Designing an antibody Fv against SpoVG

The target was the putative septation protein SpoVG from Exiguobacterium sibiricum, possibly a single domain of it. The site comprised a short loop, its flanking strands and one face of a neighbouring helix.

Target sequence: MNVTDVKIRRVVAEGRMKALASITLDHEFVVHDLRVIEGNSGLFVAMPSKRTQEGIFRDVAHPINALMRKKVEDSVLEAYAIREENGEASELELAALEATDPS

Starting Fv: VH: QVQLVQSGAEVKKPGASVKVSCKASGYISTFLFMHWVRQAPGQGLEWMGRILPVFGTAKYAPRLQDRVTMTRDTSTSTVYMELSSLRSEDTAVYYCARPAGRFGRGDIGIKYWGQGTTVTVSS VL: DVVMTQSPLSLPVTLGQPASISCKSSQSVLDSDGNNILNWFQQRPGQSPRRLIYKASNRSSGVPDRFSGSGSGTDFTLKISRVEAEDVGVYYCMQSNIFSSTFGQGTRLEIK

The two are predicted to dock like this:
């Protein structure tokens, strides 16, 4: 299973959460609400989650093995880095307008 | 496997600056912090700051923030620490260090250390 | 800054006997995920530091099982079940939960 597209939906300048992302798997399945987080050791990707009635967060979708987690994290973090380092060559203004597909 | 190789020993006069390099080899993640830690002769370890290589953004220990600058060159997998306005009390071994892993999840804290760079500040 | 206080600062030990080193933090090092962001390092004479323990109680790969870590929140302990000659050196705790990362003062372990 491969990550075939990554969209950085929103970039946040302040706090631990740096970006909101979506991934497409095998050109066929989309997962929303992945988050780029600055932790104590560096950047990582948190999976979409929701709060249970007990107040515990549970992932709605997640990789079930280390290889797939690596693929997801590599893809999302690389896309985030490109977005933040590249100038307007990637048409960042159009990326802001691509919020046309809210969940 | 990760190895951190630092530049050689330096002798400086008070008031000068020193720039120490740290080159990473093996699997390198630009998404993990690189830390700088120093140790004066006979003293303990002092954390100086950290840099996030992917963006070159750094944060420094408050005691040193006016004199320390950390930079990086991602094309050579190298980070730099520059300390200005040197004093005799800056005589120390300077280490670069980083966490394990590829990303900031899971393995928290420093694991890999460079060999150290001796900086001597003498009048 | 979070102050990390080690005791004792000097620890002479008879070869083959146990050793125990305390590390206390001025603030909790427990992160929002329930992990204690506390490391233990060994520095042998003339060498770079070596990580022994991460997340308070997890032994790093290649570290002998005579080393163990315990504690949570603010109070942490490194234990060596049987001290060997190669264990001579200085031991540091370090927290990374709260900026800026800080080390304890170090505990010098010596063979009597």
């Amino acid at each position: 299973m491969n990550v075939t597209d990554v969209k950085i939906r929103r970039v946040v300048a302040e706090g631990r959460m740096k970006a909101l992302a979506s991934i497409t798997l095998d050109h066929e399945f989309v997962v929303h609400d992945l988050r780029v987080i600055e932790g104590n050791s560096g950047l990582f990707v948190a999976m979409p989650s929701k709060r249970t009635q007990e107040g515990i967060f549970r992932d709605v979708a997640h990789p079930i093995n280390a290889l797939m987690r690596k693929k997801v994290e590599d893809s999302v973090l690389e896309a985030y880095a490109i977005r933040e380092e590249n100038g307007e060559a990637s048409e960042l203004e159009l990326a802001a307008l691509e919020a046309t597909d809210p969940s | 496997q990760v190895q951190l190789v630092q530049s050689g020993a330096e002798v400086k006069k008070p008031g000068a600056s020193v720039k120490v390099s740290c080159k990473a080899s093996g699997y390198i993640s630009t998404f993990l912090f690189m830390h700088w830690v120093r140790q004066a002769p006979g003293q303990g370890l002092e954390w100086m700051g950290r840099i996030l290589p992917v963006f070159g953004t750094a944060k420094y220990a408050p005691r040193l923030q006016d004199r320390v600058t950390m930079t990086r060159d991602t094309s050579t997998s190298t980070v730099y620490m520059e300390l200005s306005s040197l004093r005799s009390e800056d005589t120390a071994v300077y280490y670069c260090a980083r966490p394990a892993g590829r990303f900031g999840r899971g393995d928290i804290g420093i694991k890999y250390w460079g060999q150290g760079t001796t900086v001597t500040v003498s009048s | 800054d979070v102050v990390m206080t080690q005791s004792p600062l000097s620890l002479p030990v008879t070869l083959g006997q146990p050793a125990s080193i305390s590390c206390k933090s001025s603030q909790s090092v427990l992160d929002s995920d329930g992990n204690n962001i506390l490391n233990w390092f060994q520095q042998r004479p003339g060498q770079s530091p070596r990580r022994l323990i991460y997340k308070a109680s997890n032994r790093s790969s290649g570290v002998p099982d005579r080393f163990s870590g315990s504690g949570s929140g603010t109070d942490f302990t490194l234990k060596i079940s049987r001290v060997e000659a190669e264990d001579v050196g200085v031991y540091y705790c370090m927290q990374s939960n709260i900026f800026s990362s800080t080390f304890g003062q170090g505990t010098r372990l010596e063979i009597k």

All structures were computed, and every effect described here reflects how a predicted interface was rated, not a measurement. Numbering is sequential along each chain and follows no antibody scheme. Each round applied its swaps to the incumbent, the best design up to that point.

In the starting model, heavy-chain Phe33 in CDR-H1 lay against target Glu38 and the loop residues Asn40, Ser41 and Gly42. Heavy-chain Phe31, Leu52 and Phe55 covered a largely hydrophobic patch around target Leu43, Leu77, Tyr80 and Ala81. In CDR-H3, heavy-chain Arg102 and Arg105 formed salt bridges to the helix.

In round 1, heavy-chain P99L + R102N + G104M greatly weakened predicted binding. Pro99 had rested on target Ser41, Arg102 had paired with target Asp74, and the Gly104 backbone had hydrogen-bonded to target Leu43. The variant could not be placed reliably on the target. Replacing both a proline and a glycine may have reshaped CDR-H3, but no swap could be singled out.

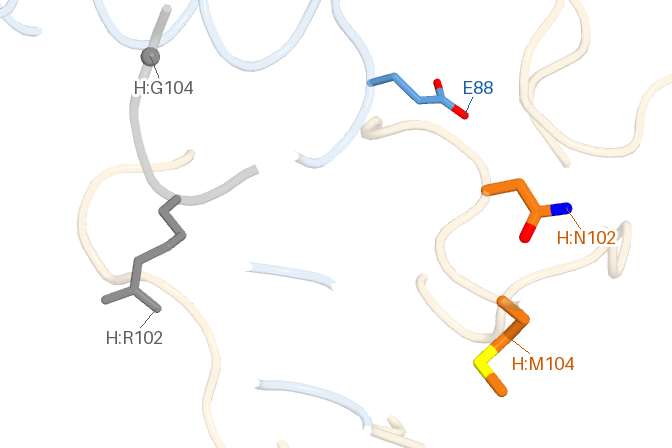
Heavy-chain R102N and G104M are shown with target Glu88 and the old binder overlaid on the new pose, with old side chains in gray, new ones in orange and target residues in blue. Here and below, any dashes link polar atoms that lie close in one sampled model; the text follows the consensus of the predictions, so the two can differ.

In round 2, heavy-chain L32W + F33T + R102D rendered the binder far less potent in the prediction. Leu32 had only brushed the target loop, whereas Phe33 had lain along it. No dependable pose emerged. Threonine probably covered the loop less well than a ring, and an aspartate replacing Arg102 could have repelled target Asp74.

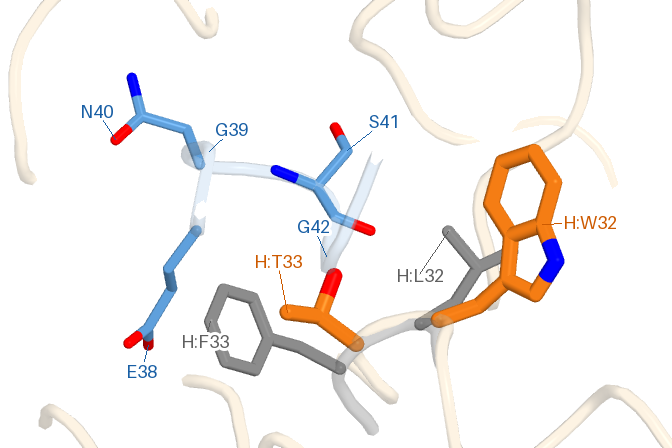
Heavy-chain F33T and L32W are shown with target Glu38 through Gly42.

The round 3 variant, heavy-chain F31I + F55M + F103Y, had lower predicted affinity than the incumbent. Phe31 had contacted target Leu43, Leu77 and Ala81, Phe55 had met target Tyr80, Ala81 and Glu84, and Phe103 had sat between target Phe44 and the helix. The new contacts were uncertain. Since the replacements remained largely hydrophobic, side-chain shape may have mattered too.

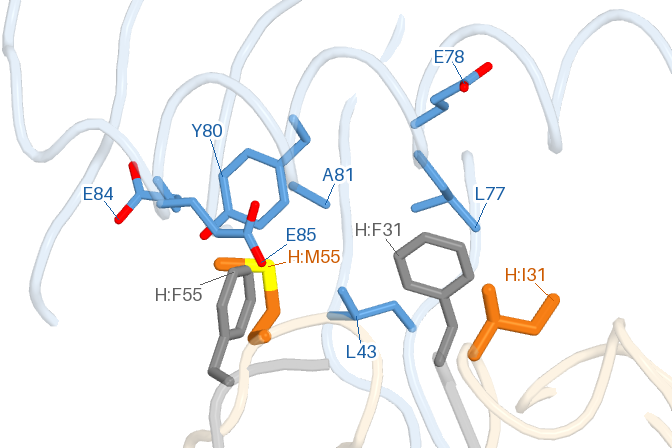
Heavy-chain F31I and F55M are shown with target residues including Leu43, Leu77, Tyr80, Ala81 and Glu84.

The outcome of round 4, heavy-chain R50E + R105Y + light-chain N97I, was a probable loss of predicted binding. Heavy-chain Arg105 had formed a salt bridge with target Glu73, touched target Phe44 and bonded to the backbone of target Val45. Tyrosine traded these for packing and a hydrogen bond with target Arg69. The other swapped positions only grazed target Asn40, before and after. Heavy-chain Tyr27 gained a hydrogen bond to target Lys70, but heavy-chain Phe33 came away from target Glu38, so the gains may not have covered the losses.

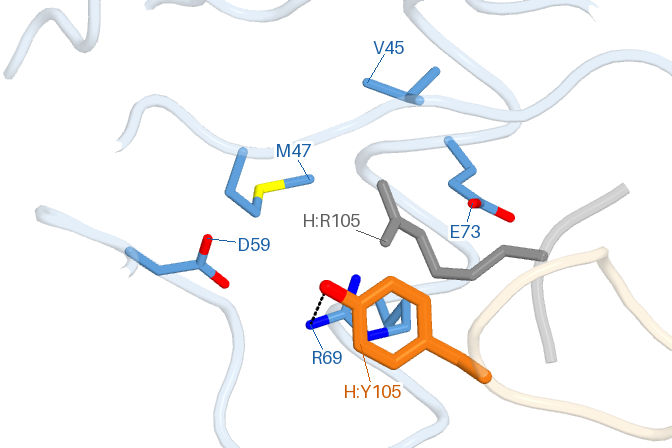
Heavy-chain R105Y is shown with target Val45, Arg69 and Glu73, with the old binder overlaid on the new pose.

Round 5, heavy-chain P99T + R105L, amounted to a large downgrade in modelled binding. The swaps removed the proline ring that had met target Ser41 and the charge that had paired with target Glu73. With no trustworthy pose the cause stayed open, although losing the proline may have loosened CDR-H3.

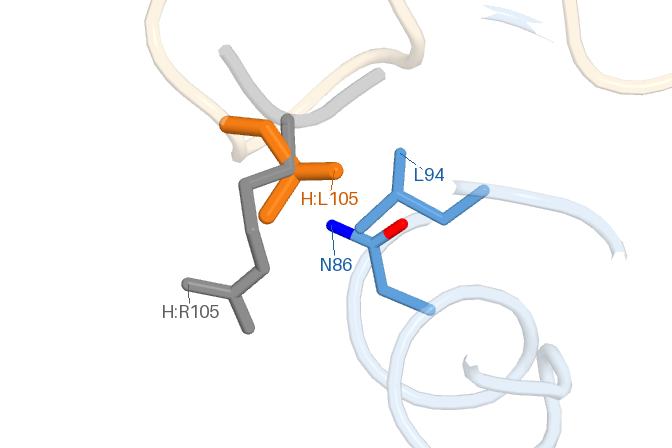
Heavy-chain R105L is shown with target Asn86 and Leu94, with the old binder overlaid on the new pose.

In round 6, heavy-chain F55Y + R102D + light-chain I37T weakened predicted binding. The heavy-chain swaps added a hydroxyl to the ring beside target Tyr80 and Ala81 and reversed the charge facing target Asp74. Light-chain Ile37 had only skimmed target Asn40. The variant's placement was unreliable, so crowding and charge repulsion were only possible explanations.

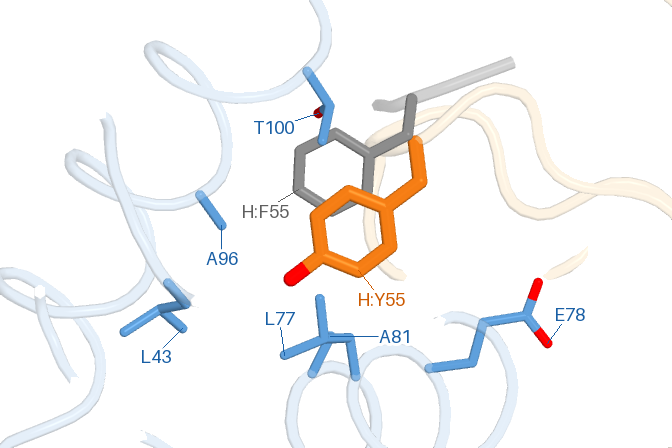
Heavy-chain F55Y is shown with target residues including Leu43, Leu77 and Ala81, with the old binder overlaid on the new pose.

The round 7 variant, heavy-chain G104N + light-chain N97L, had far lower predicted affinity than the incumbent, which was still the starting design. Heavy-chain Gly104 had made a backbone bond to target Leu43, while light-chain Asn97 had hardly reached target Asn40. No convincing pose was found. The starting CDR-H3 conformation may have relied on glycine's backbone freedom, but the light-chain swap could also have contributed.

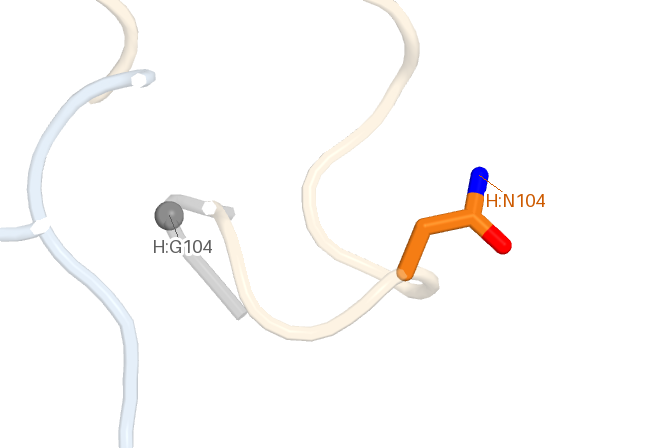
Heavy-chain G104N is shown with the old binder overlaid on the new pose and no target residue near enough to draw.

In round 8, heavy-chain F33Y + R105P + light-chain S96M rendered the binder more potent in the prediction. Heavy-chain Tyr33 kept the phenylalanine's loop contacts and added hydrogen bonds to target Glu38 and the backbone of target Gly39, as a hydroxyl-bearing ring can on a polar surface. Light-chain Met96 settled against target Asn40, which serine had scarcely reached. Heavy-chain Pro105 kept none of the arginine's steady contacts, so the salt bridge to target Glu73 was dispensable in this combination. A closer fit to the loop plausibly explained the gain, and all three swaps were carried forward.

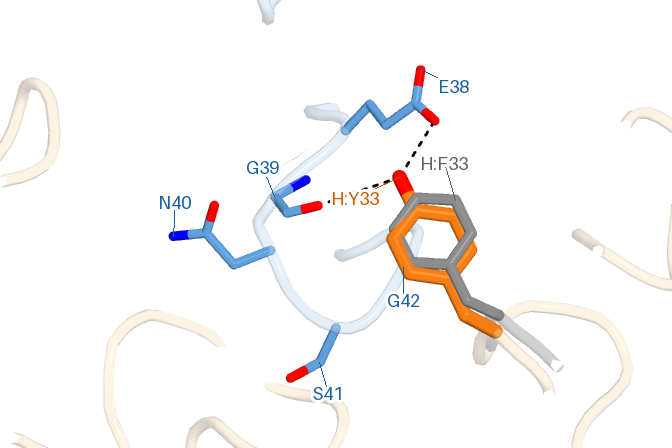
Heavy-chain F33Y is shown with target Glu38 through Gly42.

The outcome of round 9, heavy-chain I28T + I108S, was a gain in predicted binding. Position 28 made no lasting target contact in either form. Ile108 had only brushed the loop, whereas Ser108 sat against target Asn40 and hydrogen-bonded through its backbone to target Ser41, perhaps because a smaller side chain allowed a closer approach. Heavy-chain Gly104 also gained a backbone bond to target Glu73, and heavy-chain Pro105 reached target Phe44. Both swaps entered the incumbent.

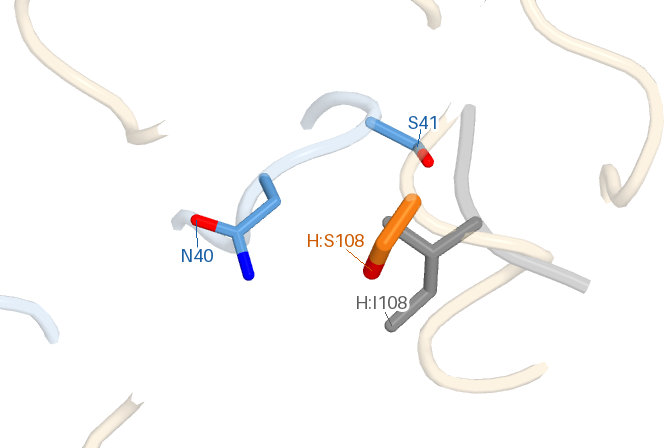
Heavy-chain I108S is shown with target Asn40 and Ser41.

Round 10, heavy-chain S29N + G104D + light-chain S100P, was roughly neutral for modelled binding. Heavy-chain Asp104 lost the glycine's bond to target Glu73, and the other swapped positions had no steady target contact either way. Heavy-chain Arg102 picked up a salt bridge to Glu73, possibly offsetting that loss and others, such as the bond from heavy-chain Tyr33 to target Gly39. The incumbent stayed.

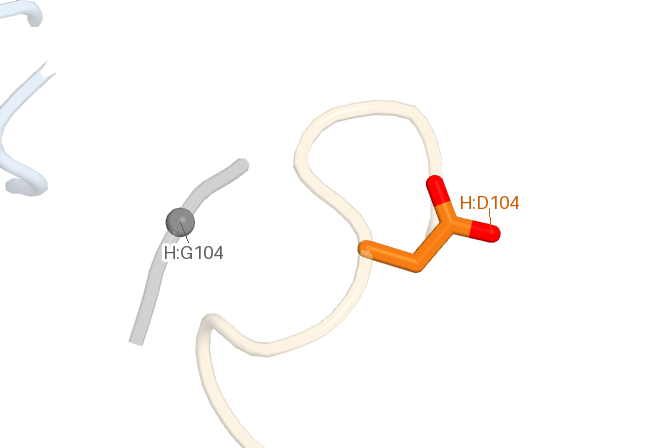
Heavy-chain G104D is shown with the old binder overlaid on the new pose and no target residue within drawing range.

In round 11, heavy-chain Y33Q + F103K + light-chain I98Y sharply weakened predicted binding. Heavy-chain Tyr33 had covered the target loop, light-chain Ile98 had met target Gly39 and Asn40, and heavy-chain Phe103 had by then lain against target Arg69, Lys70 and Glu73. The variant had no reliable pose. Losing the ring over the loop and bringing lysine near basic target residues were both plausible costs.

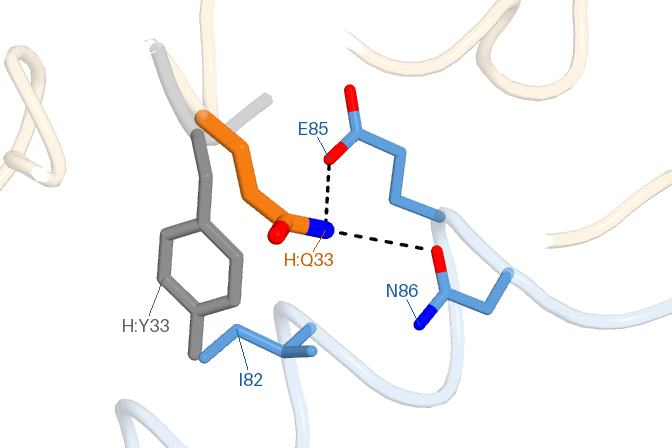
Heavy-chain Y33Q is shown with target Ile82, Glu85 and Asn86, with the old binder overlaid on the new pose.

In round 12, heavy-chain Y33H + P105Y + light-chain N97K left the binder with far lower predicted potency. Heavy-chain His33 still hydrogen-bonded to target Glu38 and Ser41, but exchanged packing against target Asn40 for a bond to its backbone and lacked the bond to target Gly39. Heavy-chain Tyr105 met target Phe44 as proline had, and light-chain position 97 stayed peripheral. Heavy-chain Phe31 and Leu32 came away from target Ala81 and Ser41, respectively, while CDR-H3 gained some contacts. These modest shifts did not explain the size of the drop.

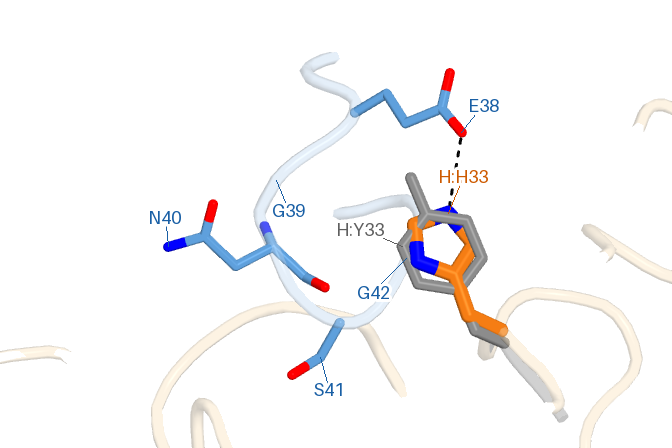
Heavy-chain Y33H is shown with target Glu38 through Gly42.

The round 13 variant, heavy-chain G104D + light-chain S32D + S101D, had slightly higher predicted affinity than the incumbent and replaced it. Heavy-chain Asp104 again gave up the bond to target Glu73. Light-chain Asp32 only grazed target Arg16, to which serine had hydrogen-bonded, and light-chain position 101 made no steady contact before or after. Other contacts with target Phe44 and Asn40 also lapsed, so the interface offered no clear reason for the small gain.

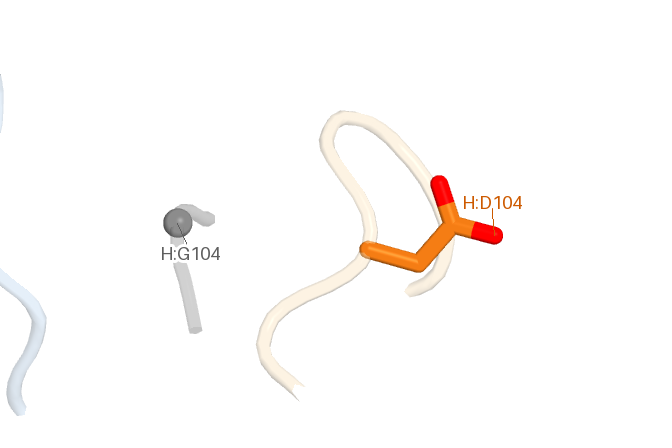
Heavy-chain G104D is shown with the old binder overlaid on the new pose and no target residue close enough to appear.

The outcome of round 14, heavy-chain S108I + light-chain I98L + D101S, was a loss of predicted binding. Restoring heavy-chain Ile108 removed the backbone bond to target Ser41, and heavy-chain Leu32 also left that residue. Light-chain Leu98 touched target Arg16 and Gly39 as isoleucine had, and light-chain position 101 stayed out of steady contact. A new salt bridge from light-chain Asp33 to target Arg16 evidently did not compensate. Together with round 9, this suggested that serine suited position 108 better, although that swap was never tested alone.

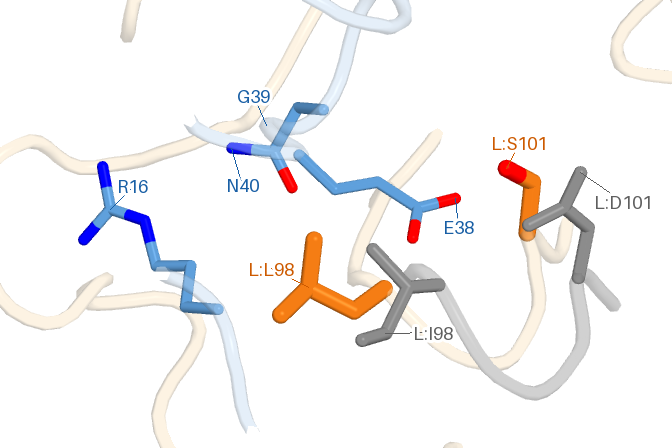
Light-chain I98L and D101S are shown with target Arg16, Glu38, Gly39 and Asn40.

The best design overall came from round 13. It carried heavy-chain I28T + F33Y + G104D + R105P + I108S and light-chain S32D + S96M + S101D. Its predicted binding was far better than that of the starting Fv, and its interface was modelled with moderate confidence.

Final Fv: VH: QVQLVQSGAEVKKPGASVKVSCKASGYTSTFLYMHWVRQAPGQGLEWMGRILPVFGTAKYAPRLQDRVTMTRDTSTSTVYMELSSLRSEDTAVYYCARPAGRFDPGDSGIKYWGQGTTVTVSS VL: DVVMTQSPLSLPVTLGQPASISCKSSQSVLDDDGNNILNWFQQRPGQSPRRLIYKASNRSSGVPDRFSGSGSGTDFTLKISRVEAEDVGVYYCMQMNIFSDTFGQGTRLEIK

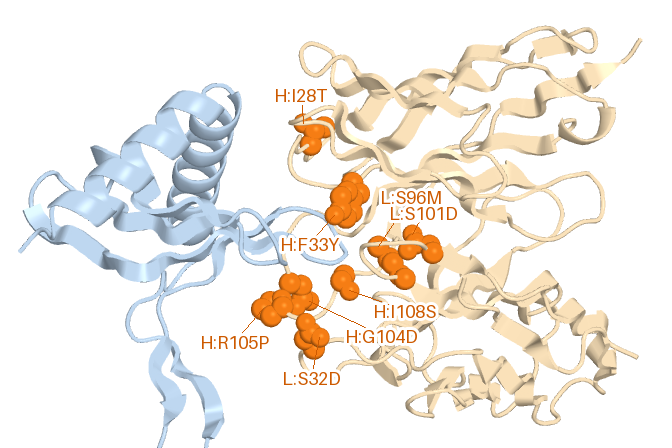
The final complex is shown with the target in pale blue, the binder in pale orange and the side chains that differ from the start as orange spheres.

Overall, the predictions favored a binder that fitted closely around target Glu38 through Gly42 while covering the adjacent hydrophobic patch. At the loop, they favored tyrosine at heavy-chain position 33, offering a ring for packing and a hydrogen bond to target Glu38. They also favored a small residue at heavy-chain position 108, whose backbone could reach target Ser41 alongside heavy-chain Leu32 and Pro99. Light-chain Ile98 supplied an aliphatic contact with target Arg16 and Gly39. On the patch, the favored designs kept aromatic heavy-chain Phe31 and Phe55 and aliphatic Leu52, while the starting CDR-H3 salt bridges did not persist.

The predictions argued against threonine, glutamine or histidine at heavy-chain position 33, a return to isoleucine at 108, aspartate or asparagine at 102, and replacement of heavy-chain Pro99, Phe31, Phe55 or Phe103. Every round combined several swaps, so each of these single-position preferences remained an inference.